Swaps in a minibinder against a Prolixibacteraceae acylphosphatase

The target was an acylphosphatase from Prolixibacteraceae.

Target sequence: MVQYEIRVTGRVQGVGFRYYVQQQAKLLNVTGWVRNTVDGGVMVLAQGPEPAVKTLVDYLWVGPPLSLVKSVHHTELHVIESYTHFEVR

Starting minibinder: NPEDDYAGNDPKSRFIAERMMEYNRGMKPKFQALVASMAGKSDEERRATLREFARVQKAEFRRRLAEALRR

Modelled complex:
């Protein structure tokens, strides 16, 4: 069980990115949330088995078809809270 | 609402969003196969494979979308 804070940059708002992330997280049984950031990026908090969370990071590098993903950066956080689903915030 | 994550709710924007959702559904098995094929690859090899996959698939989507919008 790991928790990643993931930041995505590029043309990633207004292209269905948050919905894309939620759908992939559900398929992987990863919990947490995704939100847009004021600087035009996307931030993801992902909690689950490490292989599943790493696969989610792979999905973020691809992104939905009209997105342009420039970078994906993550840091592992200390697990403090538990999430039961994956939300779009 | 998934549509809230897309720019605009006019008929053209809605059409584009629907094409993207259809595309994503068709991509699920291709992506699952891609991830399985990367088992044992280094992180560098995985990133290179993902970048090429994204390049090819997005180019095909854009081509198909342009054709659909001309009709």
């Amino acid at each position: 069980m790991v928790q990643y804070e993931i930041r995505v940059t590029g043309r990633v708002q207004g292209v269905g990115f948050r919905y894309y992330v939620q759908q992939q997280a559900k398929l992987l049984n990863v919990t947490g949330w995704v939100r847009n950031t004021v600087d035009g990026g996307v931030m993801v908090l992902a909690q689950g088995p490490e292989p599943a969370v790493k696969t989610l990071v792979d999905y973020l590098w691809v992104g939905p078809p009209l997105s342009l993903v420039k970078s994906v950066h993550h840091t592992e956080l200390h697990v403090i809270e538990s999430y039961t689903h994956f939300e779009v915030r | 609402n998934p549509e809230d994550d897309y720019a605009g709710n006019d008929p053209k924007s809605r059409f584009i969003a629907e094409r993207m959702m259809e595309y994503n559904r068709g991509m699920k098995p291709k992506f699952q196969a891609l991830v399985a094929s990367m088992a044992g690859k280094s992180d560098e090899e995985r990133r290179a494979t993902l970048r090429e996959f994204a390049r090819v698939q997005k180019a095909e989507f854009r081509r198909r979308l342009a054709e659909a919008l001309r009709r």

Every structure and outcome here reflects a computed prediction of the interface, and none was measured in a lab.

Predicted binding to the target under the first swap, D4E, was preserved. The binder's Asp4, in its N-terminal loop, only grazed target Arg18, and the longer glutamate did the same. Binder Met21 picked up a contact with target Tyr19, to no evident benefit. The starting design stayed on as the parent, the best design so far and the basis for the next variant.

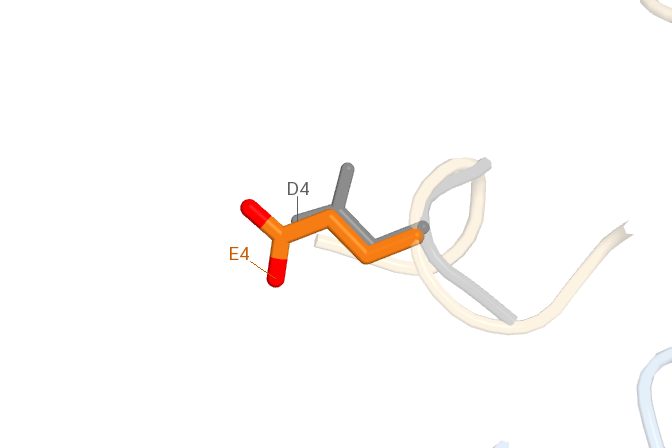
Close-up of D4E, with the old side chain gray and the new one orange; target residues are blue in these views, though none is near enough to appear here. Only one of the repeated predictions is pictured each time, with dashes for its possible hydrogen bonds; the discussion ignores those that don't recur across predictions.

Due to K58M, the modelled interaction was badly undermined. From the binder's second helix, Lys58 had hydrogen-bonded to the backbone of target Val62 and Ser67 and to the Ser67 side chain, while lying against Pro65. The variant could not be placed reliably on the target. Methionine has similar reach but no amino group to donate those bonds, which probably explains the loss. Lys58 stayed.

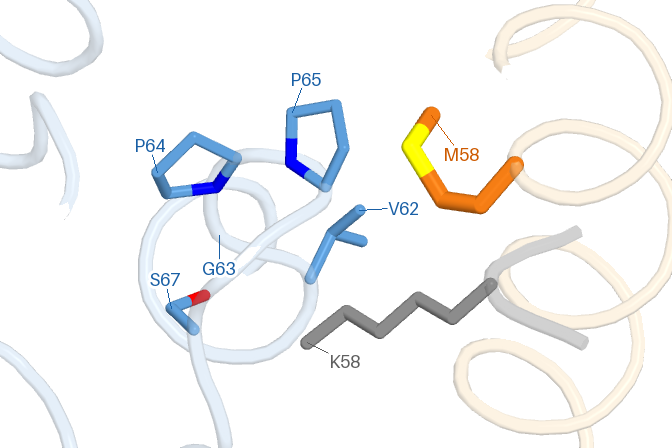
K58M with target Val62, Gly63, Pro64, Pro65 and Ser67.

With M20A swapped in, the design ended up a far stronger predicted binder. Met20, in the first helix, had rested on target Pro65 and Leu66, whereas alanine touched only Leu66. Around it, binder Tyr6 and Ile16 now reached Leu66, binder Asn24 reached Pro65, and binder Arg62 no longer sat near the like charge of target Arg11. The bulky methionine may have been keeping its neighbors from settling around this target loop. This variant became the parent.

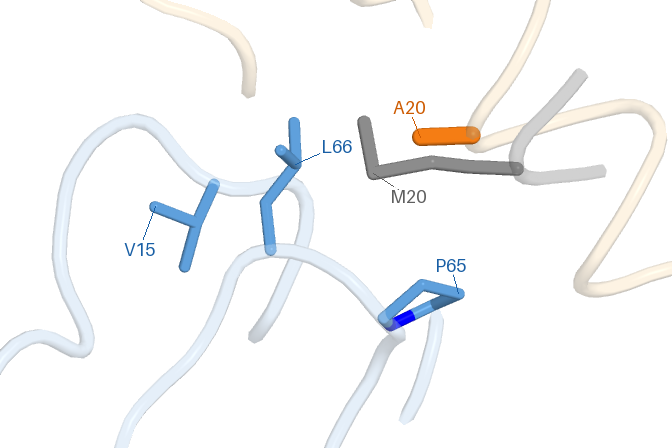
M20A with target Val15, Pro65 and Leu66.

Predicted binding under D5I was impaired. The binder's Asp5 had made backbone-to-backbone hydrogen bonds with target Val15 and Gly16, further bonds to the backbone of Phe17, Arg18 and Tyr19, and a salt bridge with Arg18. Isoleucine lay against target Gly16, Arg18, Tyr19 and Val88 with none of those polar links. A branched hydrocarbon likely fits poorly at the start of a target helix, where backbone amides need partners. New contacts from binder Ala20 to target Pro65 and binder Arg51 to the backbone of target Lys70 did not compensate, and the swap was dropped.

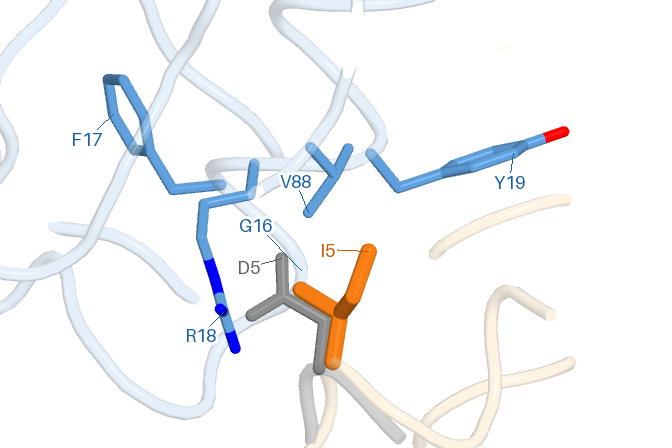
D5I with target Gly16, Phe17, Arg18, Tyr19 and Val88.

Due to A54W, the computed interaction was severely undermined. Ala54, in the binder's second helix, had sat against target Val62. Tryptophan touched both Val62 and Tyr59, while binder Phe31 lost its contact with target Tyr20. The large ring probably crowded a spot where a methyl group had been enough, so the parent kept its alanine.

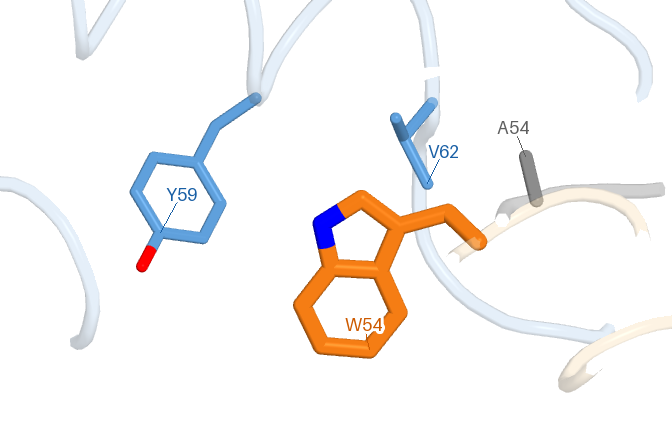
A54W with target Tyr59 and Val62.

Swapping in R47M gave a stronger predicted binder. Both arginine and methionine at this second-helix position leaned on target Trp61. Methionine is a reasonable nonpolar partner for an indole ring, but the contacts did not really explain the gain: the only other changes were losses, between binder Asn24 and target Pro65 and between binder Leu50 and target Val62. The parent now carried M20A/R47M.

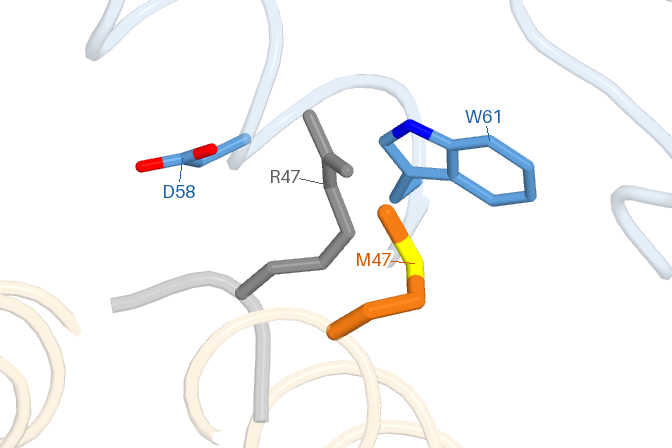
R47M with target Asp58 and Trp61.

Binding under N24E was predicted to be preserved. The binder's Asn24, in the first helix, had only brushed target Tyr20, Pro64 and Pro65, and the longer glutamate made fuller contact with Tyr20 and Pro65. Binder Leu50 regained target Val62, and binder Arg51 engaged target Trp61 and the Lys70 backbone, but binder Phe31 came away from target Tyr20 and Gln24. The gains and losses may have cancelled, and the parent was unchanged.

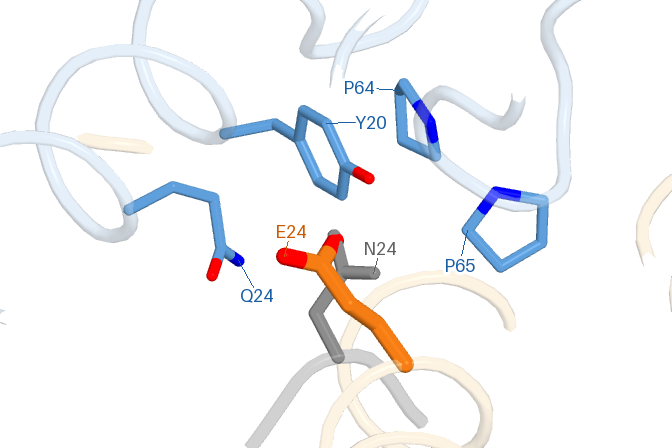
N24E with target Tyr20, Gln24, Pro64 and Pro65.

Due to D5I, this time made on the M20A/R47M parent, the modelled interaction was greatly weakened. Isoleucine again traded the aspartate's hydrogen bonds and salt bridge for simple contact with target Gly16, Arg18 and Tyr19. Contacts along the binder's first helix shifted too: Ala20 moved from target Leu66 to Pro65, Met21 met target Tyr19, and Phe31 left target Tyr20 and Gln24 for Asp58. That suggests the loop's hydrogen bonds helped position the rest of the binder. Asp5 was kept.

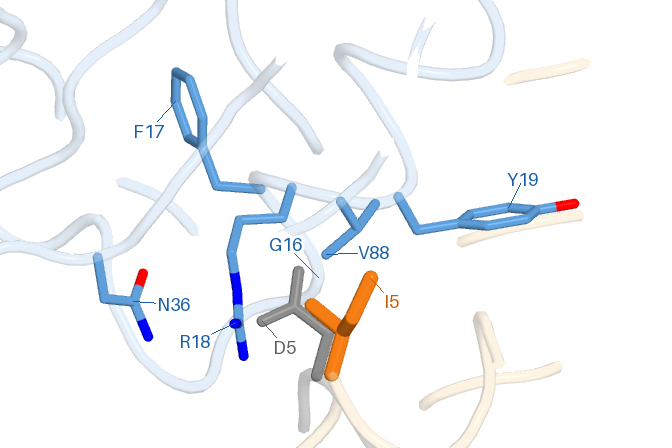
D5I with target Gly16, Phe17, Arg18, Tyr19, Asn36 and Val88.

With L50H swapped in, the design came out a far weaker predicted binder. Leu50, in the second helix, had lain against target Asp58, and histidine touched both Asp58 and Trp61, so the contacts alone did not account for the drop. One possibility is that a rigid, polar ring was partly buried without good hydrogen-bond partners. Leucine stayed.

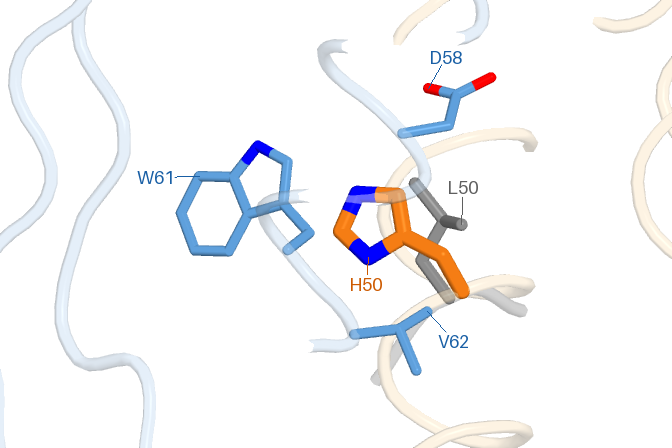
L50H with target Asp58, Trp61 and Val62.

Computed binding under F31Y was essentially unchanged. Phe31, in the binder's first helix, had touched target Tyr20, Gln24, Tyr59 and Val62, and tyrosine kept all but Val62. The site seemed to accommodate the extra hydroxyl without gaining a hydrogen bond from it, and the swap was not carried forward.

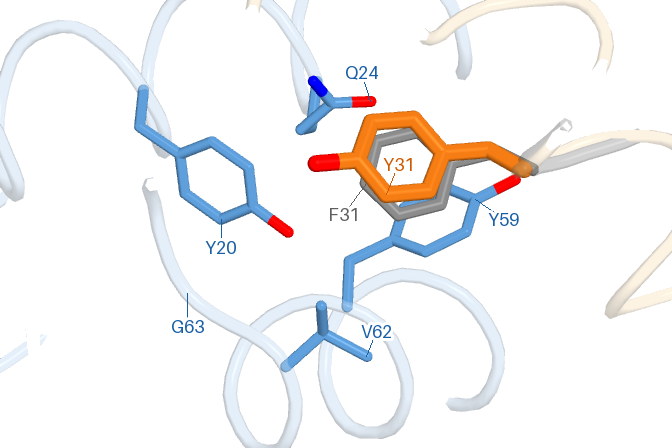
F31Y with target Tyr20, Gln24, Tyr59, Val62 and Gly63.

Due to F31L, the predicted interaction was reinforced. Leucine gave up target Tyr20 and Gln24 but held on to Tyr59 and Val62. Binder Met27 and Leu50 closed in on target Val62 and binder Asn24 on target Pro65, while binder Ala7 lost some contact with target Gly14. As at position 20, a smaller nonpolar side chain may have let its neighbors fit more closely. The parent became M20A/F31L/R47M.

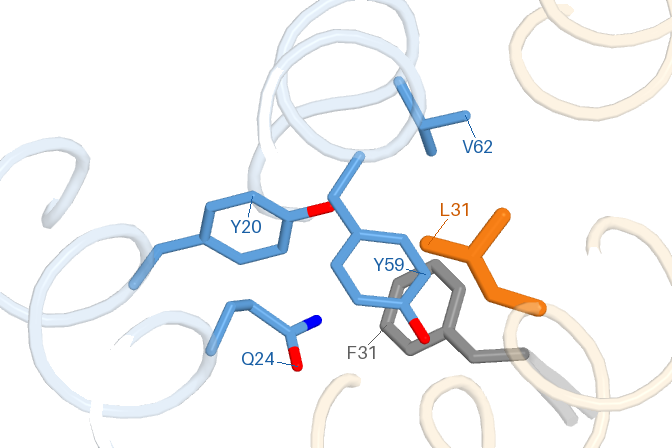
F31L with target Tyr20, Gln24, Tyr59 and Val62.

Expected binding under D43E was preserved. Asp43, in the binder's second helix, had no consistent target partner, and glutamate reached far enough to hydrogen-bond with target His74. A bond at the rim of an interface competes with water, which may be why it added so little. The parent stayed as it was.

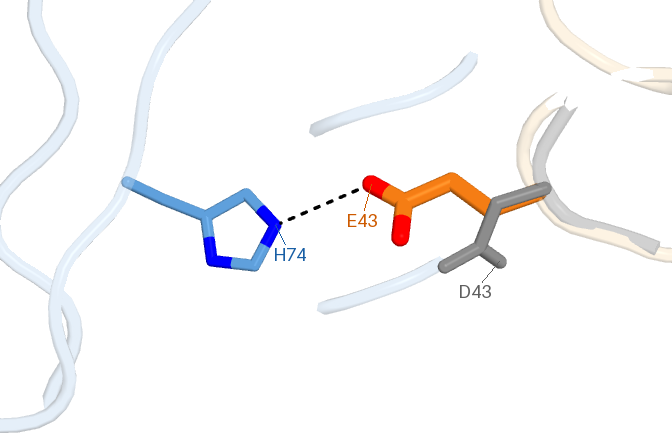
D43E with target His74.

With the reversal M47R, the modelled interaction was undisturbed. Arginine rested on target Trp61 just as methionine had. The earlier advantage of methionine therefore did not show with Leu31 in the binder, and it may have depended on the surrounding fit. Met47 remained in the parent, although either long side chain seemed able to cover the ring.

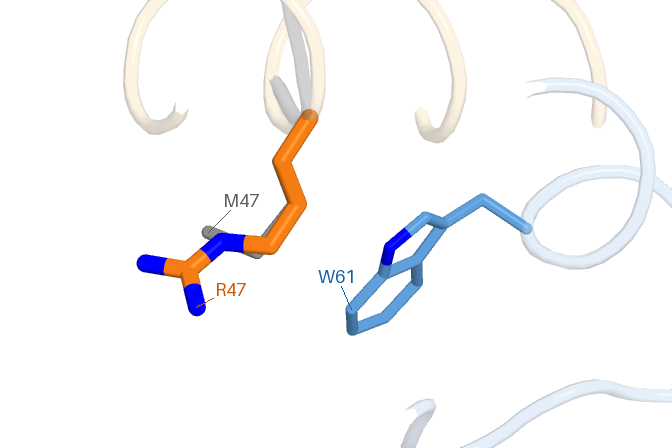
M47R with target Trp61.

Swapping in N24L left the design predicted to bind much like the parent. Binder Asn24 had touched target Pro65, and leucine added Tyr20, while binder Ala7 recovered its close contact with target Gly14. Extra nonpolar surface here brought no clear reward, so the swap was left out.

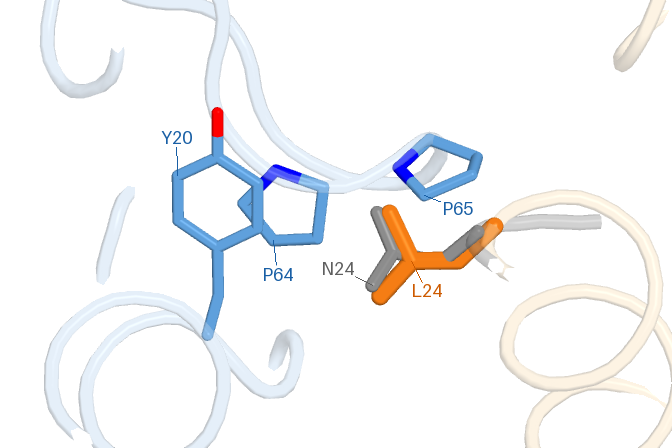
N24L with target Tyr20, Pro64 and Pro65.

Predicted binding under N24Q was also preserved. Glutamine lay against target Tyr20 and Pro65 and hydrogen-bonded to Gln23, and binder Ala7 again drew close to target Gly14. With acidic, nonpolar and amide replacements all coming out level, position 24 looked permissive. The parent kept Asn24.

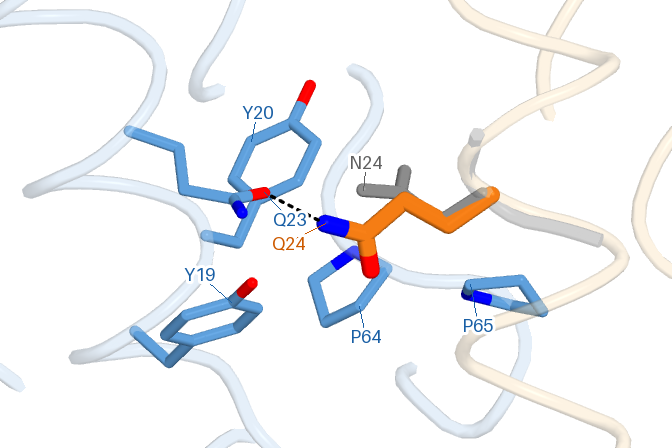
N24Q with target Tyr19, Tyr20, Gln23, Pro64 and Pro65.

After V35I, the computed interaction was undisturbed. Val35, in the binder's first helix, had touched target Tyr59, and isoleucine's extra carbon extended the contact to Asp58. There appeared to be room for a slightly larger side chain but little to gain from it, and valine stayed.

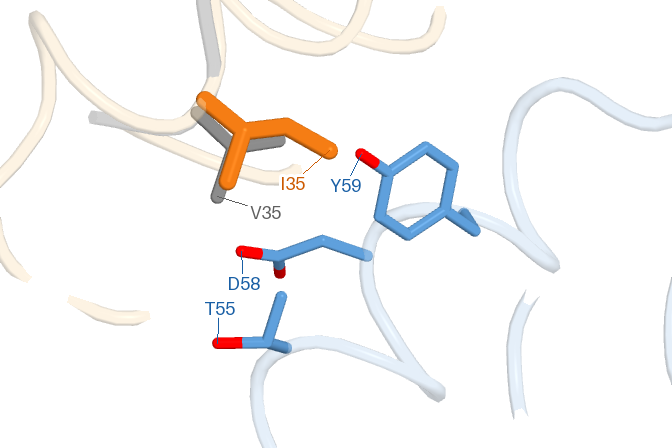
V35I with target Thr55, Asp58 and Tyr59.

With D5S swapped in, the design ended up level with the parent in predicted binding. Serine lost the salt bridge to target Arg18 and the bonds to the backbone of Phe17, Arg18 and Tyr19. Unlike isoleucine, however, it kept the backbone-to-backbone bonds with target Val15 and Gly16. Binder Asp4 also gained a backbone hydrogen bond to target Arg18, and binder Ala7 settled against target Gly14. Serine and isoleucine were tried on different parents, but the contrast suggests that backbone pairing mattered more than charge. Asp5 was retained.

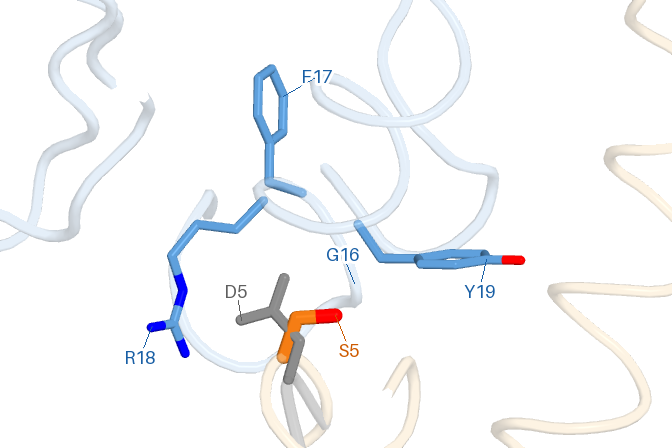
D5S with target Gly16, Phe17, Arg18 and Tyr19.

Modelled binding under A7S was preserved. In the binder's loop, alanine and serine made the same backbone-to-backbone hydrogen bond with target Gly14. That bond uses no side-chain atoms, which probably let one small residue stand in for another. The parent was unchanged.

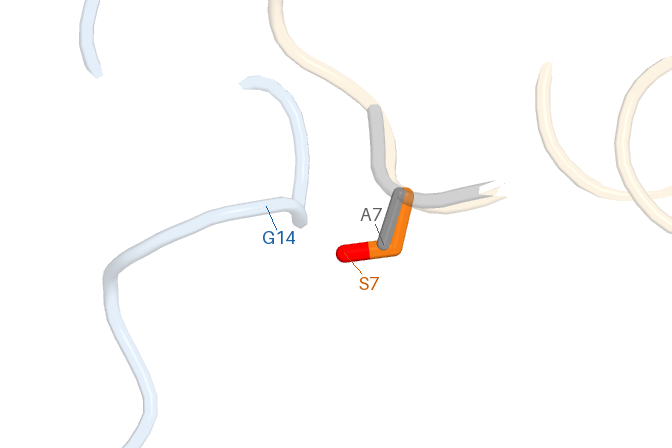
A7S with target Gly14.

Due to F53L, the predicted interaction was undermined. Phe53, in the binder's second helix, had reached target Val62, whereas leucine made no lasting contact with the target. Binder Met27 also lost Val62, and binder Leu50 lost target Trp61. The aromatic ring seemed both to span the gap and to support its neighbors, so Phe53 stayed.

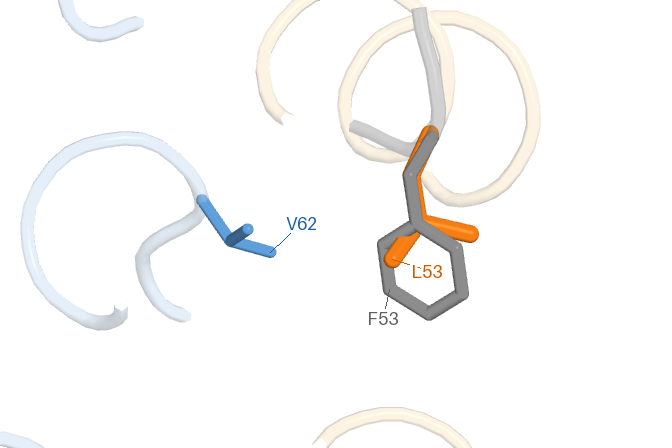
F53L with target Val62.

The best design overall was M20A/F31L/R47M, which had a confidently modelled interface and was predicted to bind far better than the start.

Its sequence: NPEDDYAGNDPKSRFIAERAMEYNRGMKPKLQALVASMAGKSDEERMATLREFARVQKAEFRRRLAEALRR

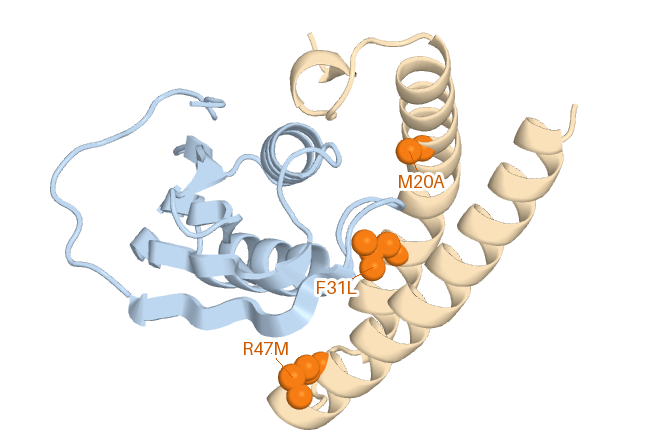
The whole final complex, with the target pale blue, the binder pale orange and the side chains changed by M20A/F31L/R47M as orange spheres.

Taken together, the predictions favored a binder with polar anchors on the target's backbone. Binder Lys58 bonded to target Val62 and Ser67, and methionine was no substitute. Binder positions 5 and 7 paired with the target loop from Gly14 to Gly16 and suited small residues: aspartate or serine at 5, and alanine or serine at 7.

Around target Tyr59, Trp61, Val62, Pro65 and Leu66, the predictions favored nonpolar side chains of closely matched size. On the binder, that meant alanine at 20 and 54, leucine at 31 and 50, and the full phenylalanine ring at 53. Methionine at 47 helped in one setting and was level with arginine in another, while positions 4, 24, 35 and 43 tolerated the swaps tried without benefiting, even when contacts were added. The choices to avoid, on these predictions, were isoleucine at 5, bulky side chains like methionine at 20 or tryptophan at 54, histidine at 50, the shorter leucine at 53 and loss of the amino group at 58.